# Mutating a minibinder against ribosomal protein uL24

The target was large ribosomal subunit protein uL24 from Pseudomonadota.

Target sequence: MNKIRKGDKVFINSGKDKGKDGIVSSILANGKVLVEGINMVKKHVSPNPNLGIQGGIVSQERPLDISNVAIFNSKTNKADKVVFKTLKDGKKIRVFKSNDEAIDV

Starting binder: DELIEEFYNARKYYTKQIRESMKFLVAYIYLLKNTPKDNKKKRRSYRKYIRFLKREIRELRREYREAVKEFIKKLQ

All structures and binding changes described here were computed predictions, not laboratory measurements.

## Candidate 1

Changing the binder's Y to W at position 14 reduced predicted binding, and the starting design stayed. Y14, on the first helix, had hydrogen-bonded to the target's N30. Tryptophan is bulkier and lacks the hydroxyl, either of which might matter, but the model could not place this variant reliably.

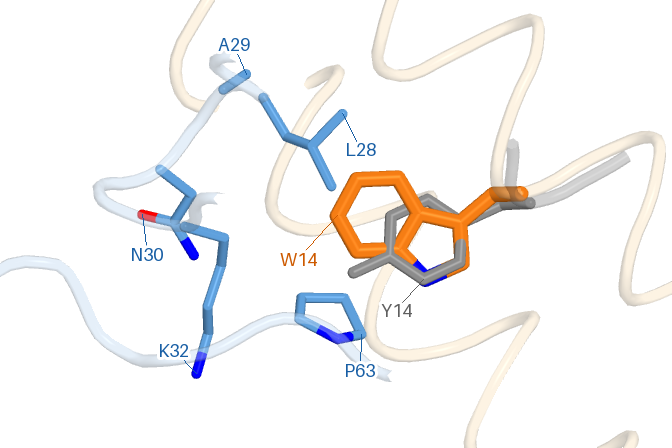
Y to W at position 14 near target L28, A29, N30, K32 and P63, with the old side chain gray, the new one orange and target residues blue. Only one of the repeated predictions is pictured each time, with dashes for its possible hydrogen bonds; the text goes by what most predictions agree on, which may be fewer bonds.

## Candidate 2

Y to K at position 49, with E to N at position 56, left predicted binding essentially unchanged, and neither was kept. Both sat at the fringe of the interface, on the second helix. Y49 had grazed the target's H44 and K49 grazed S46; E56 had brushed target K43 and R62, and N56 only R62. There was apparently little to lose.

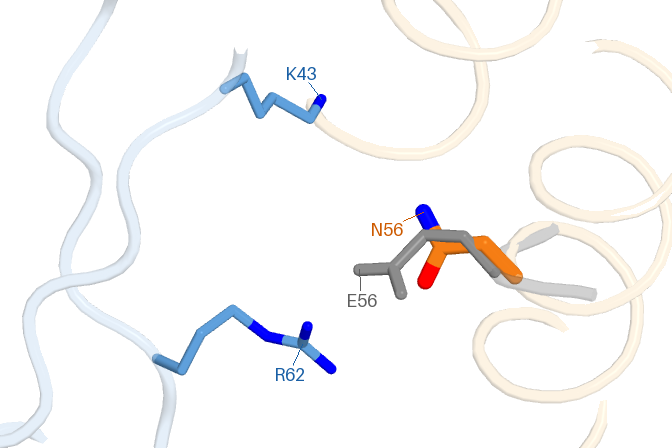
E to N at position 56, with target K43 and R62.

## Candidate 3

Four mutations came together: A to E at position 10, V to D at 26, L to P at 31 and E to L at 63. They were predicted to diminish binding severely and were discarded. No reliable complex emerged, leaving several suspects. Proline could have disrupted the first helix, new charges replaced nonpolar residues near the target's L28, A29 and L51, and E63 had packed against target K32 while its backbone bonded to N30.

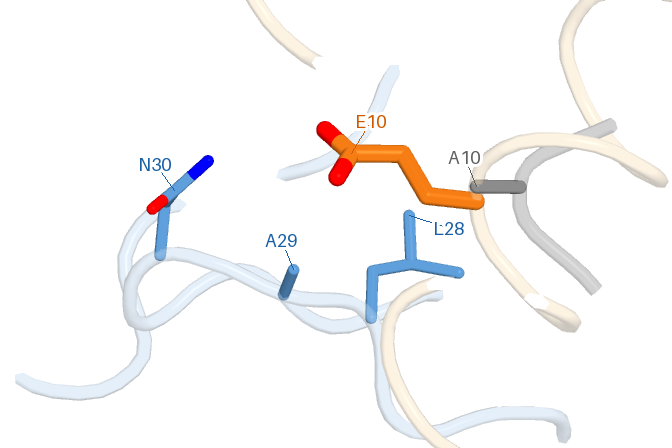
A to E at position 10, with target L28, A29 and N30.

## Candidate 4

F to N at position 24 and L to F at position 60 improved predicted binding, making this the best design so far. F24 had rested on the target's V45, whereas N24 hydrogen-bonded to the backbone of target H44 and S46 and to the S46 side chain. An amide suits exposed backbone because it can both donate and accept hydrogen bonds. F60 lay against target R62, where leucine had made no lasting contact.

Elsewhere, the binder's Y14 settled on target L28 and its Y49 bonded to the H44 backbone, while its Y28 lost its hydrogen bonds to S46. Either mutation could have driven the gain.

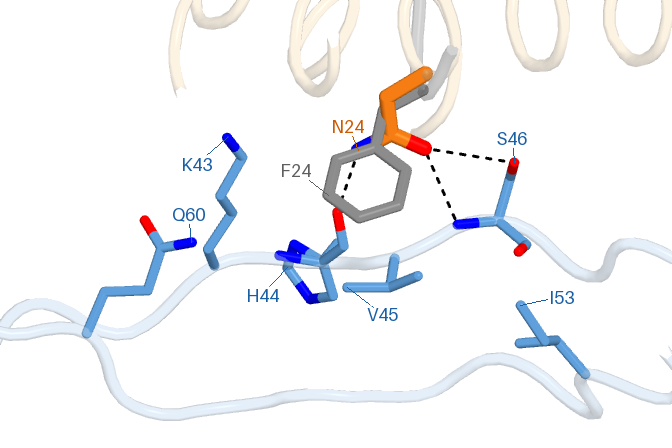
F to N at position 24, with target K43, H44, V45, S46, I53 and Q60.

## Candidate 5

The pairing of E to D at position 6 with E to R at position 70 was expected to enhance affinity, and both were carried forward. D6 kept all of glutamate's contacts with the target's N2, I27 and A29. E70 had only skimmed A29, but the longer R70 packed on target N30 and hydrogen-bonded to its backbone. The binder's E2 also gained packing on target N2, and its A10 and Y13 on L28. Arginine made the more visible change, though it was never tested alone.

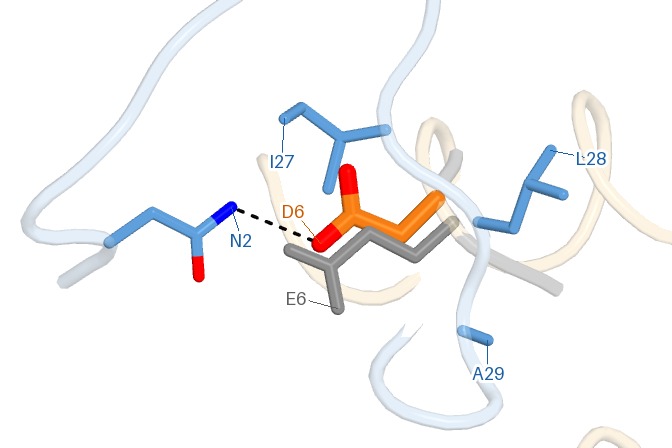
E to D at position 6, with target N2, I27, L28 and A29.

## Candidate 6

Predicted binding held level with K to L at position 23 and N to D at position 24, so the best design so far stood. Neither residue at 23 engaged the target consistently. D24 kept the hydrogen bonds to target S46 but lost the one to the H44 backbone, as might be expected of a side chain that only accepts them. That bond seemed dispensable.

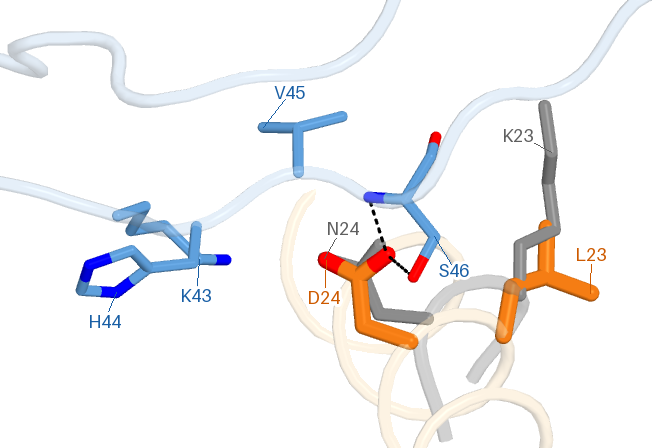
N to D at position 24 and K to L at 23, with target K43, H44, V45 and S46.

## Candidate 7

L to Y at position 53 was predicted to boost binding and became part of the best design so far. Leucine had made no stable target contact; tyrosine reached from the second helix to pack on the target's H44 and hydrogen-bond to its backbone. The binder's Y28 also gained packing on H44 and bonds to the H44 and S46 backbone. In exchange, binder N24 and Y49 lost their H44 backbone bonds, and binder S21 its bond to target K43. This lone mutation suggested that the H44 region rewarded a ring with a polar tip.

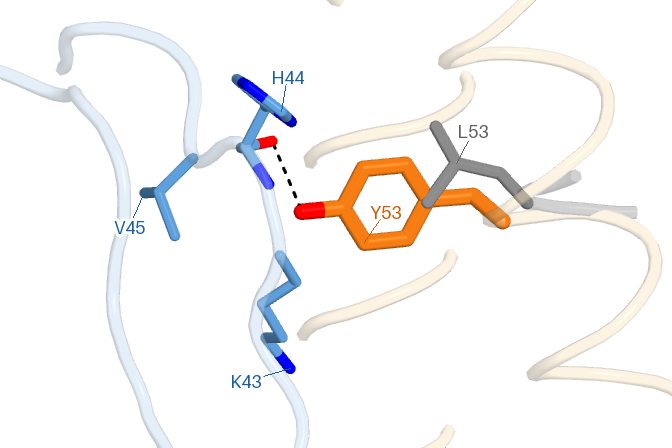
L to Y at position 53, with target K43, H44 and V45.

## Candidate 8

M to K at position 22, alongside Y to F at position 49, made no real difference to predicted binding and was not adopted. Position 22 had no persistent target contact either way. F49 packed on the target's H44 as tyrosine had, so the hydroxyl appeared unnecessary at this stage.

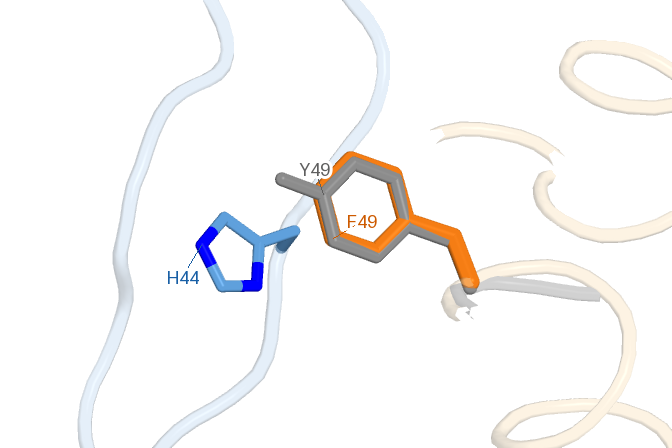
Y to F at position 49, with target H44.

## Candidate 9

This candidate combined F to Y at position 7, A to S at 10, K to Q at 23 and E to D at 56. It was superior by the score, and all four were carried forward. A10 had packed on the target's L28; S10 instead hydrogen-bonded to the A29 backbone, a job that suits a small hydroxyl side chain. Y7 only grazed A29, like its predecessor, and Q23 picked up a faint contact with target L51.

E56 had by then been forming salt bridges with target K43 and R62. D56 kept only the latter, and the binder's E59 lost its own bridge to R62. The serine bond was a plausible source of the gain, but no variant isolated it.

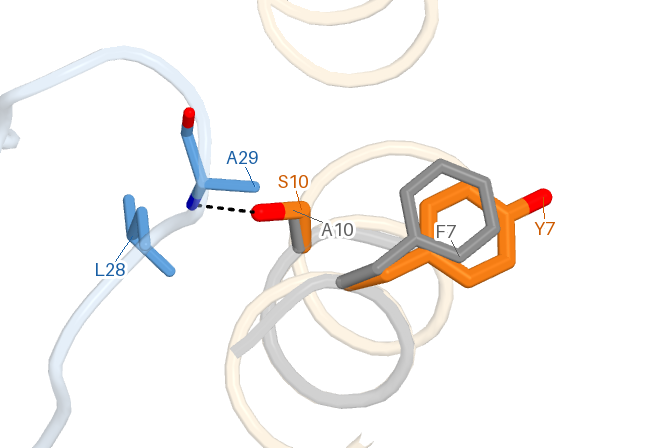
A to S at position 10 and F to Y at 7, with target L28 and A29.

## Candidate 10

Y to H at position 14 and F to T at position 52 were together expected to hurt binding, and were dropped. Y14 had packed on the target's L28 and bonded to N30; the smaller histidine hardly reached either. Threonine gave up the packing of F52 on target V41 and K43. The binder's E63 also lost its N30 and K32 contacts, and E59 replaced D56 as the partner of target R62. Both large rings had probably been filling useful space.

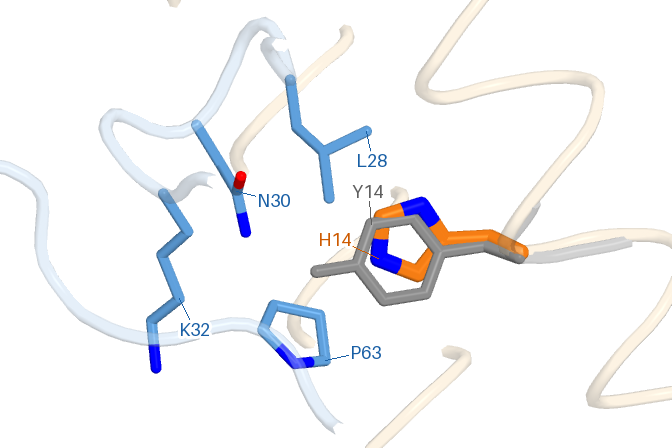
Y to H at position 14, with target L28, N30, K32 and P63.

## Candidate 11

With A to H at position 27, D to L at 56, E to A at 66 and A to M at 67, predicted binding was sharply reduced, and the set was rejected. L56 could not form the salt bridge to the target's R62, and A66 lost the packing on target N30. H27 gained packing on target S46, while M67 stayed against A29 and traded N30 packing for a backbone hydrogen bond.

Farther away, the binder's E2 lost its bridge to target R5, and its D6 left N2 and I27 for L28. New bonds from binder Y13 and Q17 to target E61 and Q60 evidently did not compensate for a disturbance this widespread.

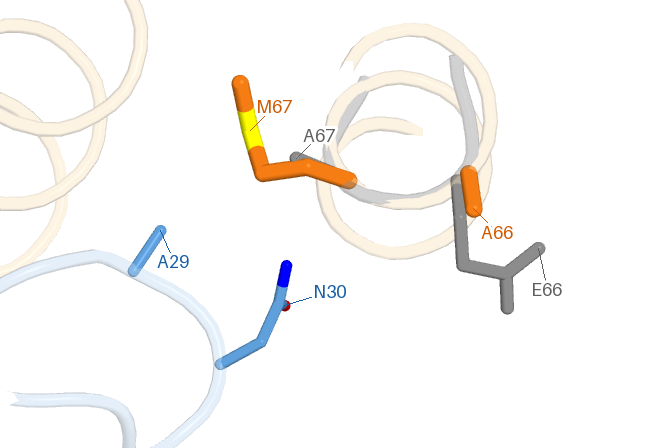
A to M at position 67 and E to A at 66, with target A29 and N30 and the old binder laid onto the new pose.

## Candidate 12

S to K at position 10, plus E to I at position 63, proved far inferior by the score and was set aside. The model found no trustworthy arrangement of the complex. S10 had bonded to the target's A29 backbone, where a long lysine may not have fitted, and isoleucine removed the polar side chain beside target K32. Either could have been responsible.

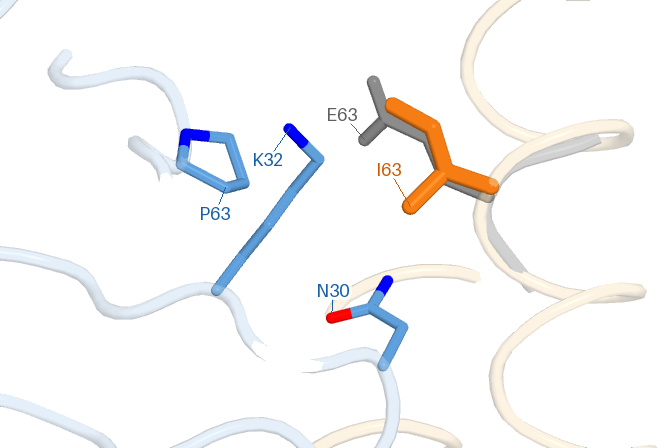
E to I at position 63, with target N30, K32 and P63 and the variant laid onto the earlier design's pose.

## Candidate 13

Replacing D with M at position 56 and E with V at position 63 was expected to reduce affinity greatly; neither was retained. M56 merely brushed the target's R62, with no salt bridge. V63 lost both the packing on target K32 and the backbone bond to N30. The binder's Y13 gained a bond to target E61, but its Y14 let go of L28 and N30, and its D6 stopped packing on A29. Nonpolar side chains seemed poor partners for these basic target residues.

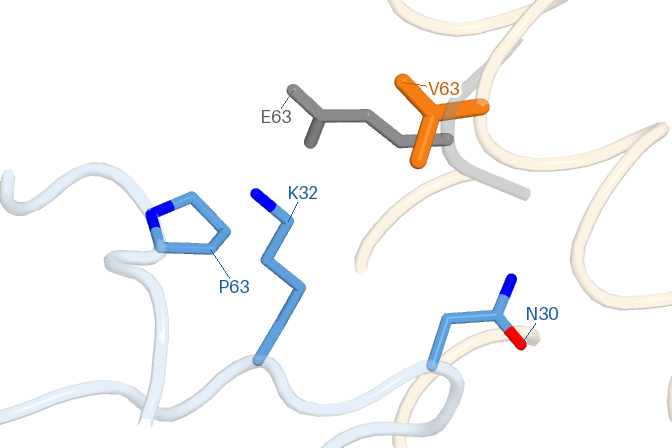
E to V at position 63, with target N30, K32 and P63.

## Candidate 14

Q to Y at position 17 left predicted binding about where it was and was not kept. Glutamine had skimmed the target's K43 and Q60, and tyrosine packed properly on Q60. The binder's Y13 gained bonds to target Q60 and the E61 backbone but came off L28, so gains and losses may have cancelled.

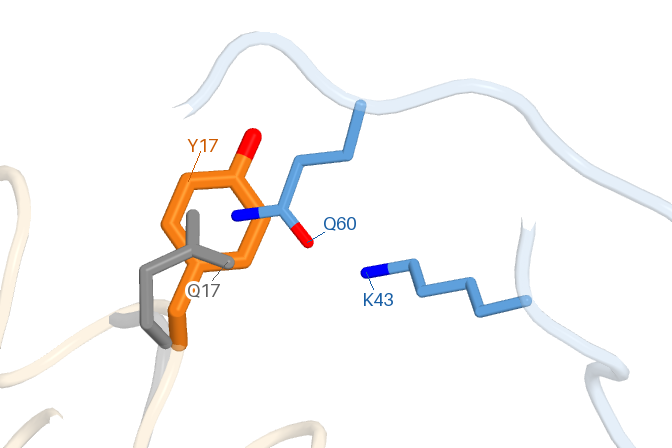
Q to Y at position 17, with target K43 and Q60.

## Candidate 15

A to G at position 27 was predicted to be neutral, and alanine stayed. Both residues made only glancing contact with the target's S46. The neighboring binder Y28 added packing and a hydrogen bond at target V45, without evident benefit.

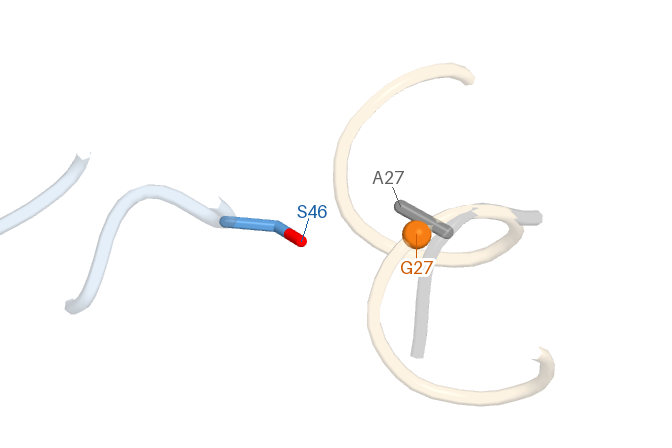
A to G at position 27, with target S46.

## Candidate 16

E to K at position 2 and Y to N at position 28 were predicted to diminish binding, so both were discarded. E2 had packed on the target's M1 and N2, bonded to the N2 backbone and formed a salt bridge with R5. Lysine, sharing arginine's charge, kept only a trace of contact with N2. Y28 had packed and hydrogen-bonded at target H44 and S46, whereas the short N28 scarcely reached S46. A new bond from binder Q17 to target Q60 apparently could not offset these losses.

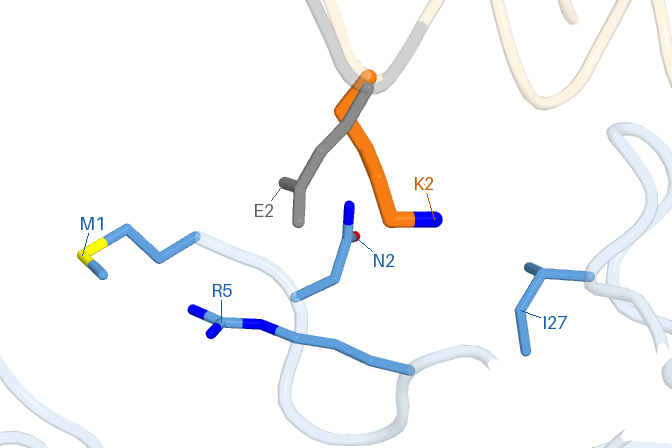
E to K at position 2, with target M1, N2, R5 and I27.

## Candidate 17

Predicted binding was effectively unchanged by Y to F at position 13 with E to Q at position 20, and the best design so far remained. F13 lost the target's L28 but still packed on L34 and P63, suggesting that the ring mattered more than the hydroxyl. Position 20 stayed marginal, near target K43, and binder Q17 gained a bond to target Q60.

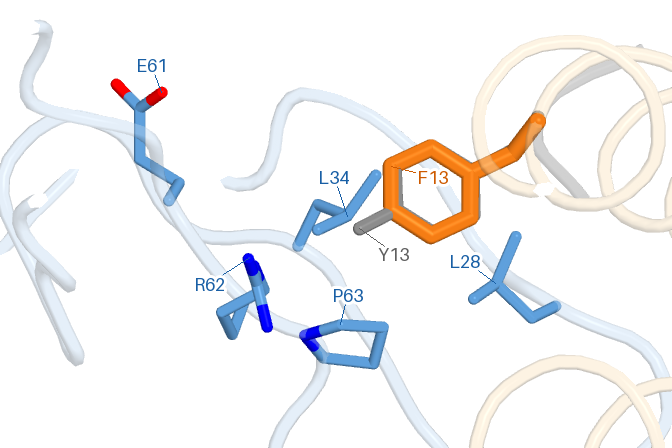
Y to F at position 13, with target L28, L34, E61, R62 and P63.

## Candidate 18

E to Q at position 63 neither helped nor hurt predicted binding, and glutamate stayed. Q63 preserved the packing on the target's K32 and the backbone bond to N30. The charge therefore seemed optional, and length and polarity may have been what counted.

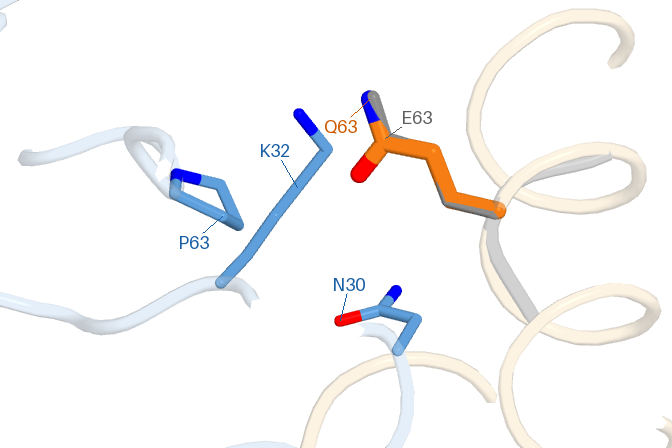
E to Q at position 63, with target N30, K32 and P63.

## What the target favored

The best design overall was candidate 9, which included the mutations from candidates 4, 5 and 7. Its predicted binding was far better than the starting design's, and its interface was modelled with confidence.

Final binder: DELIEDYYNSRKYYTKQIRESMQNLVAYIYLLKNTPKDNKKKRRSYRKYIRFYKRDIREFRREYREAVKRFIKKLQ

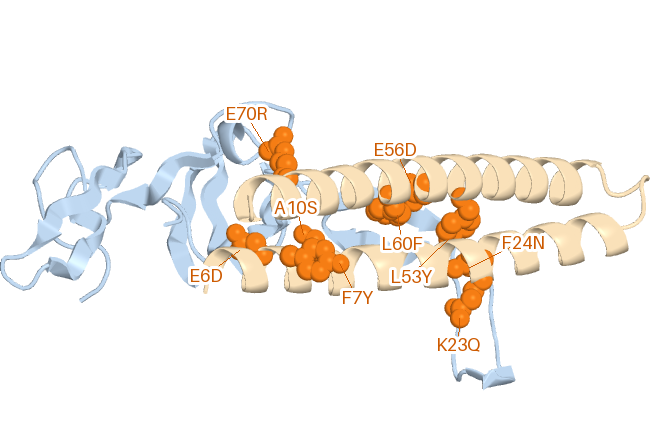
The final complex, with the target pale blue, the binder pale orange and side chains differing from the start as orange spheres.

Around the target's I27 to K32, the predictions favored an acid at binder position 6, a small residue at 10, tyrosine at 14, a long polar E or Q at 63 and arginine at 70. Binder N9, E66 and A67 completed that patch, and an aromatic ring at 13 covered target L34 and P63.

Along the target's V41 to S46, they favored N or D at binder position 24, tyrosines at 28 and 53 to combine packing with backbone hydrogen bonds, and phenylalanine at 52. Binder E2 and D56 paired with target R5 and R62, with F60 packed against the latter.

The predictions argued against tryptophan at 14, smaller residues at 14, 28 or 52, long charged residues at 10, lysine at 2, and nonpolar residues at 56 or 63. Only the tryptophan was tested alone, so the other warnings remained inferences from combined mutations.